Scientist: The target is an anti-sigma factor antagonist from Peptococcus, possibly just one domain of it.

Its sequence is: MASYCVKNYDGYVEVILEGDITLEQSFDFKEDIKKRIQELHIYNVMVDLEKVSFIDSSGLGMLISFYKEINEKQGQIVFFNVQEYVRKLLKLVNLDKIFSVLPDRPAALSALKETE

The starting nanobody is: DVQLVESGGGLVQAGGSLGLSCAASGTISSIGARGWYRQAPGKQREMVATSIPGRFTFYADSAKGRFTISRDNAKNTVYLQMNSLKPEDTAVYYCNYVSFPSRRHVAEYWGQGTQVTVSS

A model of the two together, with the target as the first chain:
């Protein structure tokens, strides 16, 4: 079962995804998470993928939509704790050349703080 | 079984244009990423353009502003329009499809390549 959580911190937002991110979940997650980020007006975002073992093309579309919106607001988005399968998939589709992928939460926080 | 067939390559003068297409034969179970790569003699294969679902596209720096990737899902075909061609664009161009409907069914397909030669 897939789920998400959005946590508000001082100056940044953490989005935590869990489970298989597929067509069934991607539309609802995308709309809810984008709405929450817009309400917070915080465009320094880190996405925790630790508990995401699989993502299909719709799920990638969701991540890309977040990337595009944050960049359009001249913010920053980073992804971290990426499992090996998902990391290999990002490389196969060349998203490793676009997304900032960090190994863990401290590295993700450091990357966001560079833009302070 | 899926086979990718590129077409549209050839000889063109610098400043010219060329359109490549890549059609997939067979059944691909879901729509995934599609891309164009190229390999010049003695060089590593490099990404030129990538198309991902949601109309997201991106390009190598050497291709930005000159090349356009597009796709026709009904024909299971991906295209690369190349404008303002330069001799350094000379290479074998390959199309690439990546399908990932499930963890067990990740597949990567490559075409055999089509030669593009840009003369001065």
């Amino acid at each position: 079962m897939a789920s998400y959580c959005v946590k508000n911190y001082d100056g940044y937002v953490e989005v935590i995804l869990e489970g298989d991110i597929t067509l069934e979940q991607s539309f609802d997650f995308k709309e809810d998470i984008k709405k929450r980020i817009q309400e917070l007006h915080i465009y320094n975002v880190m996405v925790d993928l630790e508990k995401v073992s699989f993502i299909d093309s719709s799920g990638l579309g969701m991540l890309i939509s977040f990337y595009k919106e944050i960049n359009e607001k001249q913010g920053q988005i980073v992804f971290f704790n990426v499992q090996e399968y998902v990391r290999k998939l990002l490389k196969l589709v060349n998203l490793d050349k676009i997304f900032s992928v960090l190994p863990d939460r401290p590295a993700a926080l450091s990357a966001l703080k560079e833009t302070e | 079984d899926v086979q990718l067939v590129e077409s549209g390559g050839g000889l063109v003068q610098a400043g010219g244009s060329l359109g490549l297409s890549c059609a997939a034969s067979g059944t691909i179970s879901s729509i995934g990423a599609r891309g164009w790569y190229r390999q010049a003699p003695g060089k590593q294969r490099e990404m030129v353009a990538t198309s991902i679902p949601g109309r997201f596209t991106f390009y190598a720096d050497s291709a930005k502003g000159r090349f356009t990737i597009s796709r026709d899902n009904a024909k299971n075909t991906v295209y690369l329009q190349m404008n303002s061609l330069k001799p350094e664009d000379t290479a074998v161009y390959y199309c690439n499809y990546v399908s990932f409907p499930s963890r067990r069914h990740v597949a990567e397909y490559w075409g055999q390549g089509t030669q593009v030669t840009v003369s001065s």

What is the site like?

Colleague: It is mostly helical, with hydrophobic target residues such as Leu60, Ile64, Leu92 and Val93, while loops contribute Asp20, Ser53, Phe54 and Asn94. Numbering runs sequentially along each chain, without an antibody scheme. Every structure and outcome here is a prediction, and nothing is measured.

Scientist: What do P101S and R103K do in the binder's CDR3?

Colleague: Computed binding stays about level. Lysine keeps arginine's salt bridge to target Asp20 and its contact with Phe54, but lacks the hydrogen bond to Ser53. Binder position 101 has no lasting contact either way. The start remains the working design.

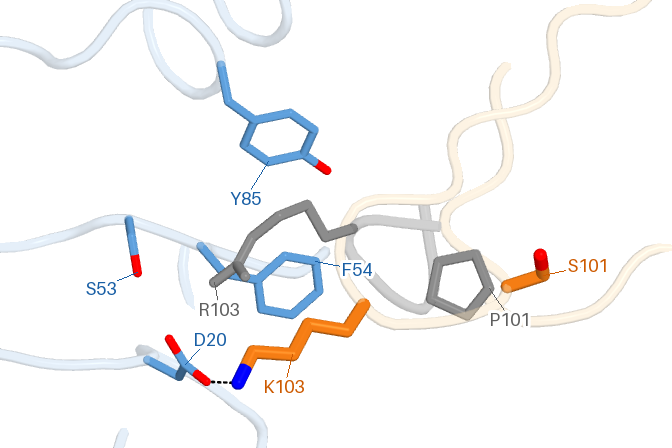
R103K and P101S are shown with target Asp20, Ser53 and Phe54, with old side chains gray, new ones orange and target residues blue. The close-ups each come from a single predicted structure, whose polar contacts are dashed; the discussion ignores those that don't recur across predictions.

Scientist: And I31D, P53F and S102G?

Colleague: They are computed to be roughly neutral and are not kept. Binder Asp31 hydrogen-bonds to target Ser57, and the new phenylalanine covers Ser57, Leu60 and Gly61, where proline hardly reaches. Losses elsewhere, including binder Thr50's hydrogen bond to target Asn94, may offset this.

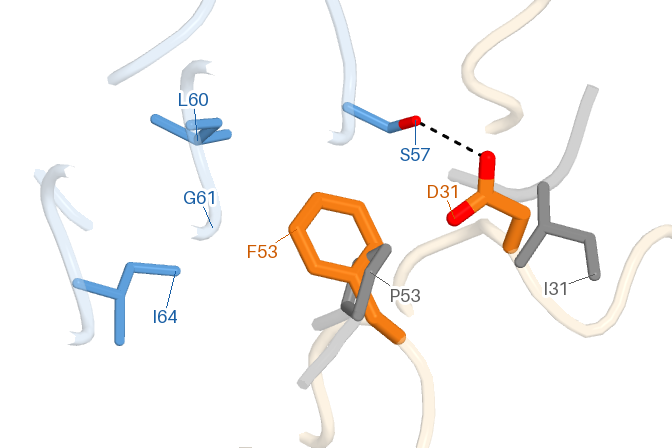
P53F and I31D appear with target Ser57, Leu60 and Gly61.

Scientist: What about I31L, V98I and F100M?

Colleague: Predicted binding hardly moves, so the start stays. Methionine retains target Ser57 and Leu60 but gives up Asp56 and Leu89, and binder residue 98 leaves target Val93. The contacts don't explain why these losses are tolerated.

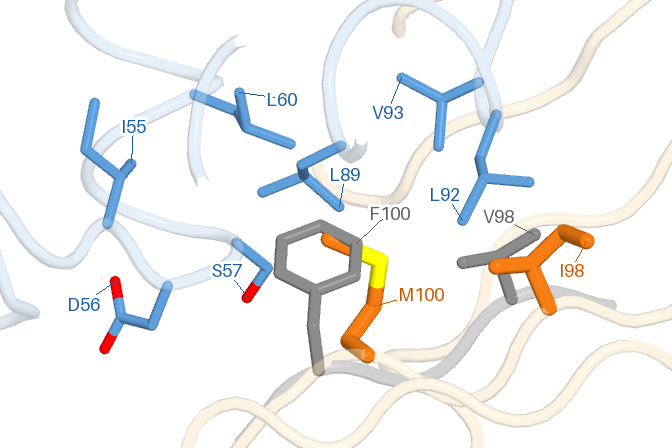
F100M and V98I appear with target Ser57, Leu60, Leu89 and Val93.

Scientist: How do A33P and V98T fare?

Colleague: This variant is expected to be a far weaker binder. Both original residues rest against target Val93, and afterward the binder cannot be placed reliably. Proline may distort the backbone, or threonine may be too polar there.

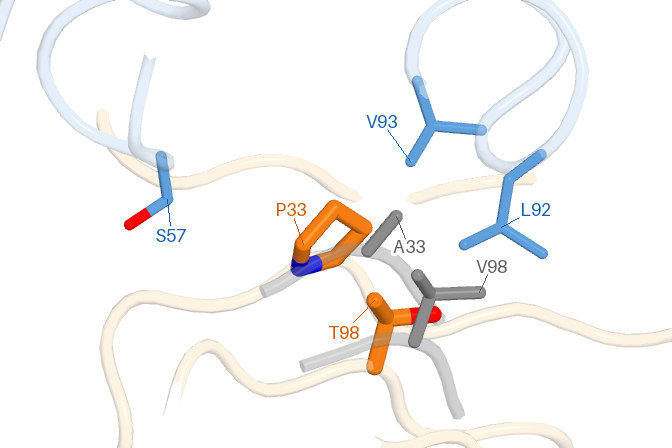
V98T and A33P appear with target Leu92 and Val93.

Scientist: What does R104Y do?

Colleague: Computed binding goes up. The arginine has no stable partner, whereas tyrosine hydrogen-bonds to target Ser53 and lies against Ser53 and Phe54. A ring carrying a hydroxyl seems to suit this partly aromatic, partly polar loop. This becomes the working design.

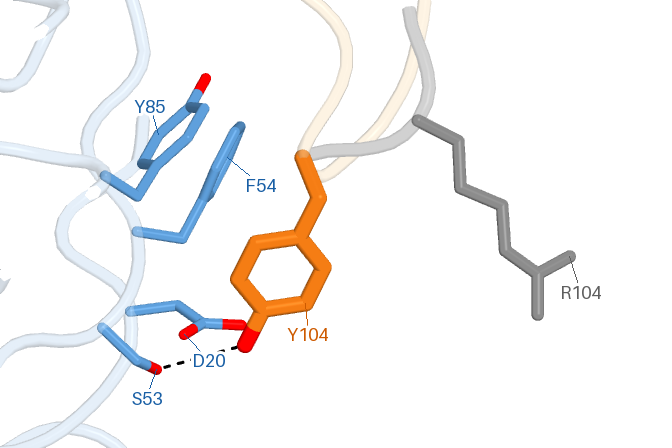
R104Y appears with target Ser53, Phe54 and Tyr85.

Scientist: And P53L with F58L, in CDR2?

Colleague: The variant is predicted to bind more tightly, and both changes are kept. Unlike the proline, binder Leu53 settles against target Ser57 and Leu60. Binder Leu58 retains target Asn94 and Ile98 but loses Leu95. The added hydrophobic contact may be responsible, though neither change is isolated.

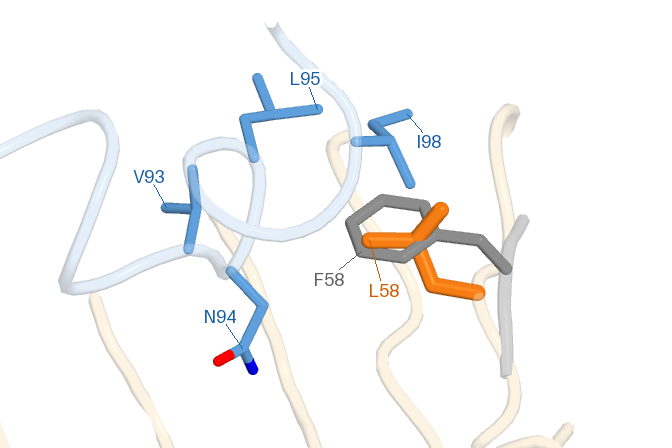
F58L appears with target Asn94, Leu95 and Ile98.

Scientist: What about N96P and F100L?

Colleague: They are expected to hurt badly. Binder Leu100 reaches target Ser57 and Leu60 but not Leu89 and Val93, which the ring also spans. Residue 96 of the binder has little contact to lose, but proline could disturb the base of CDR3.

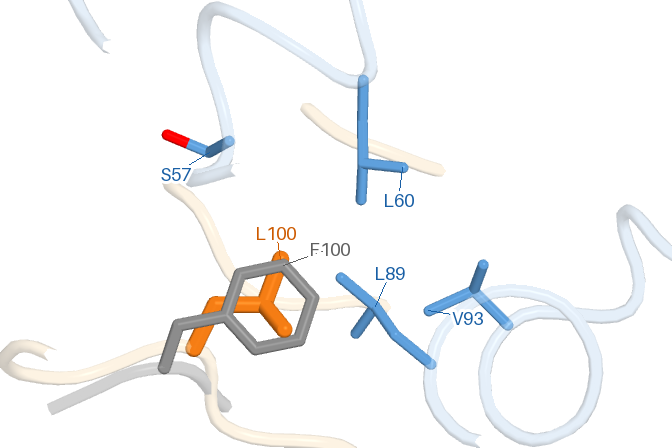
F100L appears with target Leu60, Leu89 and Val93.

Scientist: How about I52V, S99T and V106I?

Colleague: Together they are computed to be favorable and join the working design. Binder Ile106 adds target Lys88 and Leu89 to valine's partners, Tyr85 and Leu92, perhaps fitting that helix better. Binder Val52 pulls back from target Val93 and Leu95, and binder residue 99 still has no regular partner.

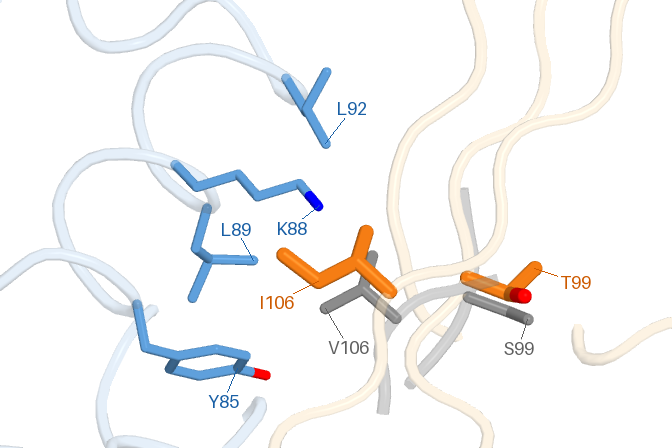
V106I and S99T appear with target Tyr85, Lys88, Leu89 and Leu92.

Scientist: What happens with I31N, Y104R and I106V?

Colleague: Computed binding goes down sharply. Binder Arg104 gains a salt bridge to target Asp20 but loses Tyr85, while the valine holds only target Leu92. Binder residue 31 stays marginal. The charge pair apparently cannot make up for the lost packing.

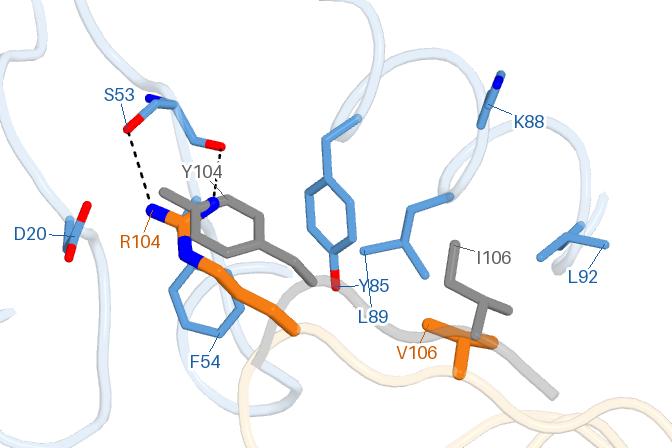
Y104R and I106V appear with target Asp20, Tyr85 and Leu92.

Scientist: And L53N, V98I and Y104R?

Colleague: That variant is predicted to bind far more weakly. Arginine trades target Ser53, Phe54 and Tyr85 for Asp20. Asparagine leaves target Leu60 for a hydrogen bond to Ser57's backbone, and binder residue 98 shifts from target Leu92 to Val93. Again, polar contacts seem a poor exchange for hydrophobic ones.

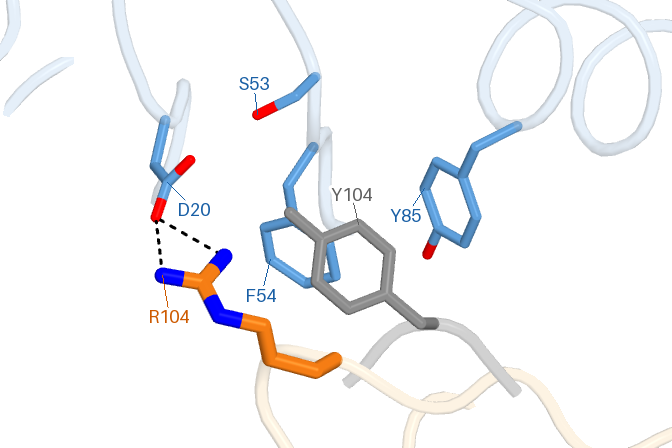
Y104R appears with target Asp20, Ser53, Phe54 and Tyr85.

Scientist: What does L58N do?

Colleague: It is expected to hurt. The side chain moves from target Asn94 to Ile98, and binder Thr50 loses its hydrogen bond to target Asn94. A hydrophobic residue here, leucine or phenylalanine, may help support that polar contact.

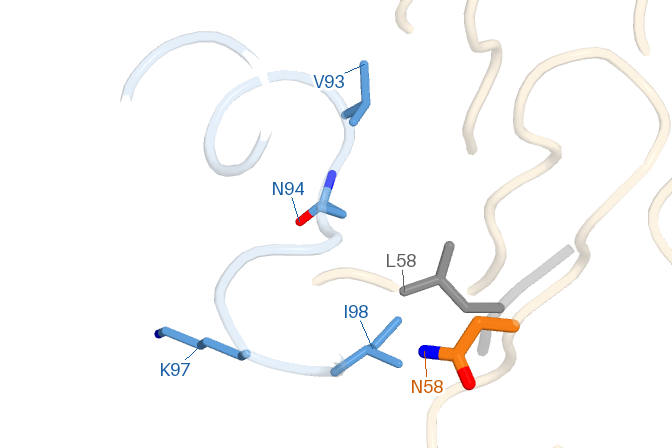
L58N appears with target Asn94, Lys97 and Ile98.

Scientist: How do F56N and Y104N fare?

Colleague: They are computed to be highly unfavorable. Binder Phe56 spans target Ile64, Tyr67, Lys68, Leu95 and Ile98, but asparagine keeps only Ile64. Binder Asn104 loses target Ser53 and Phe54 and just grazes Tyr85. Small amides probably leave both patches uncovered.

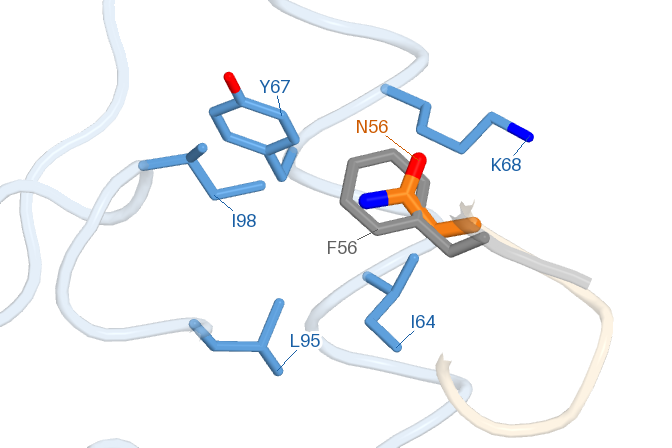
F56N appears with target Ile64, Tyr67, Lys68, Leu95 and Ile98.

Scientist: What about T50H, R55P and F56M?

Colleague: Computed binding falls a long way. Binder Met56 misses target Leu95 and Ile98, although histidine preserves the hydrogen bond to Asn94 and adds Val93. Binder residue 55 only brushes target Lys68 either way. Proline's rigidity or histidine's bulk may add to the cost.

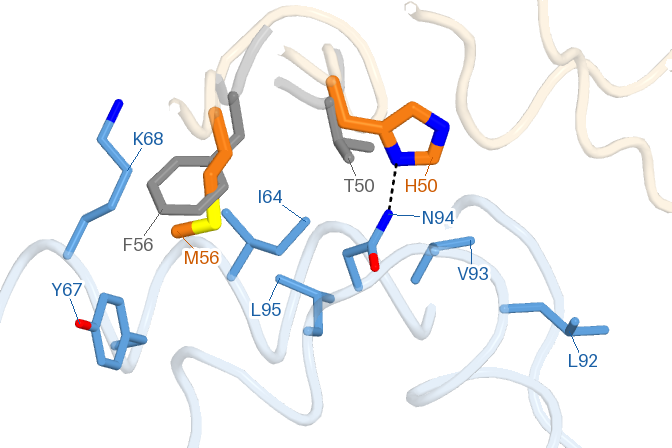
F56M and T50H appear with target Ile64, Tyr67, Asn94 and Leu95.

Scientist: And F100S with Y104R?

Colleague: This is expected to be a much weaker binder. Serine gives up the ring's hold on target Leu60, Leu89 and Val93. Arginine bonds to target Asp20 and Ser53 but loses Tyr85. Lost nonpolar packing is a likely cause.

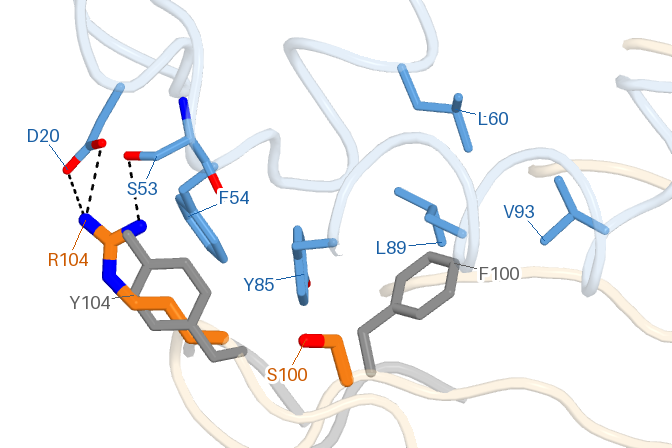
Y104R and F100S appear with target Asp20, Leu60, Tyr85 and Leu89.

Scientist: What comes of L53V, F56A and Y104L?

Colleague: Computed binding goes down. Alanine keeps only target Ile64, while valine still meets Leu60. Binder Leu104 loses the hydrogen bond to target Ser53 but retains Phe54 and Tyr85, which may be why the drop is milder than with two asparagines.

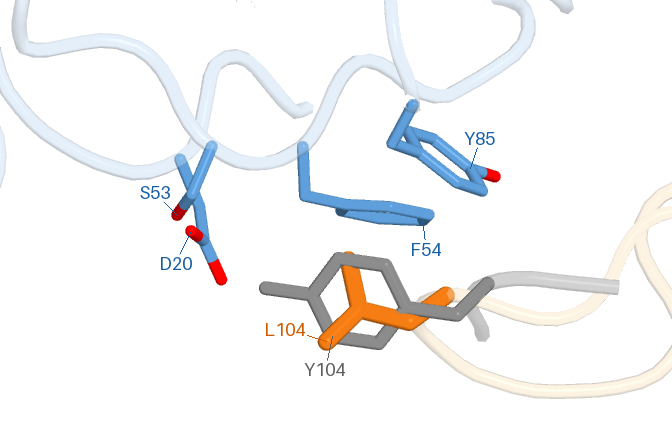
Y104L appears with target Ser53, Phe54 and Tyr85.

Scientist: How about Y104F, I106Y and E108N?

Colleague: The variant is predicted to bind more weakly. Phenylalanine keeps the ring contacts but has no hydroxyl for target Ser53. Binder Tyr106 loses target Lys88 and Leu89, and the asparagine slips back from Leu92. Any of these could contribute.

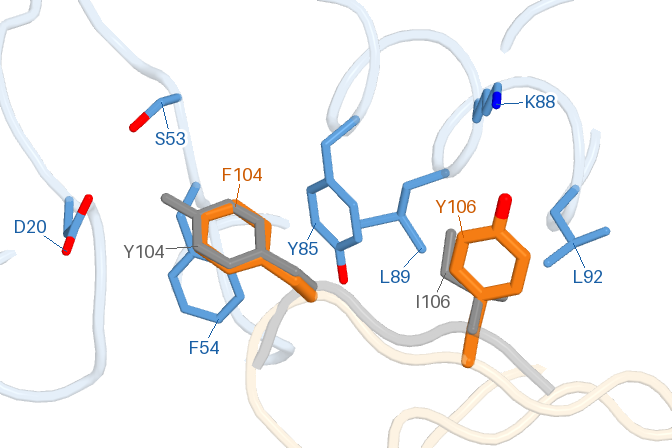
Y104F and I106Y appear with target Ser53, Tyr85, Lys88 and Leu89.

Scientist: What does H105M do?

Colleague: Computed binding is essentially unchanged, and the working design stands. Both side chains merely skim target Tyr85, so there is probably little to gain or lose.

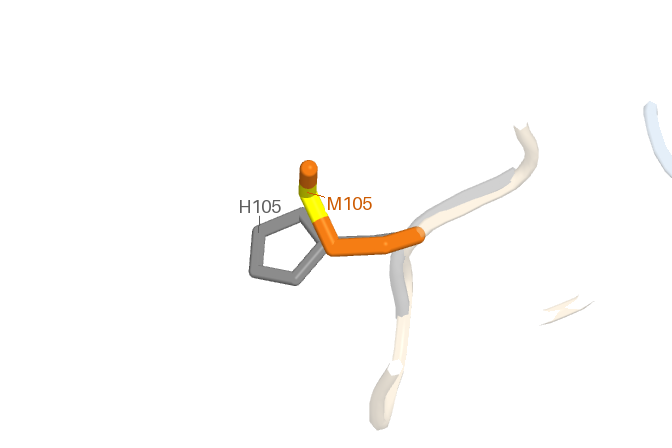
H105M appears with no target residue near enough to draw.

Scientist: And R55P, R103G and I106L?

Colleague: They are computed to be unfavorable. Glycine removes the salt bridge to target Asp20 and most contact with Phe54, and binder Phe100 loses target Leu60 and Val93. Leucine keeps isoleucine's partners and proline forfeits only a glancing contact, so the missing salt bridge or altered loop shapes may be responsible.

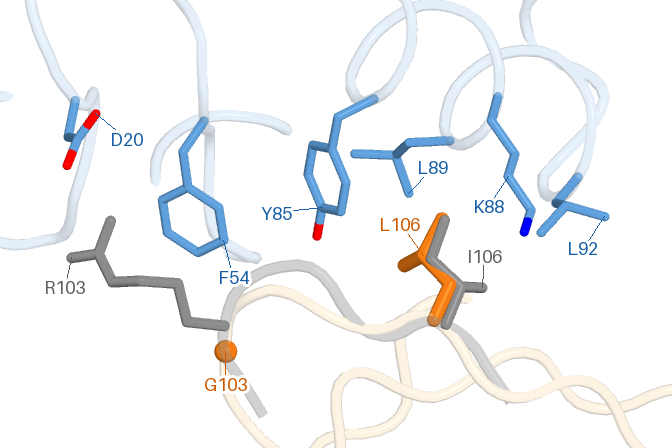
I106L and R103G appear with target Asp20, Phe54, Tyr85 and Leu92.

Scientist: Which design comes out best overall?

Colleague: The one carrying I52V, P53L, F58L, S99T, R104Y and V106I. It is predicted to bind far more tightly than the start, with a confidently modelled interface.

Its sequence is: DVQLVESGGGLVQAGGSLGLSCAASGTISSIGARGWYRQAPGKQREMVATSVLGRFTLYADSAKGRFTISRDNAKNTVYLQMNSLKPEDTAVYYCNYVTFPSRYHIAEYWGQGTQVTVSS

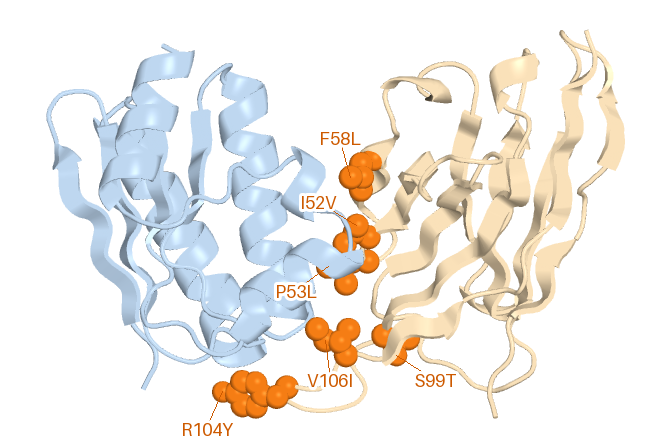
The final complex shows the target in pale blue and the binder in pale orange, with changed side chains as orange spheres.

Scientist: So what does this target want from a binder?

Colleague: The predictions favor broad hydrophobic coverage with a few polar anchors, though most changes come in groups, so individual roles are inferred. Binder Phe56 covers the target patch around Ile64 and Leu95, and binder Phe100 bridges target Leu60, Leu89 and Val93, with methionine tolerated in one combination. The clearest preference is tyrosine at binder position 104, offering a ring to target Phe54 and Tyr85 and a hydrogen bond to Ser53.

Aliphatic side chains suit binder positions 53, 58 and 106. As anchors, binder Tyr37 and Thr50 hydrogen-bond to target Asn94, and a positive residue at binder position 103 pairs with target Asp20. The predictions disfavor variants that shrink the aromatic residues at 56, 100 and 104, trade hydrophobic packing for polar contacts, or introduce proline at binder positions 33, 55 or 96.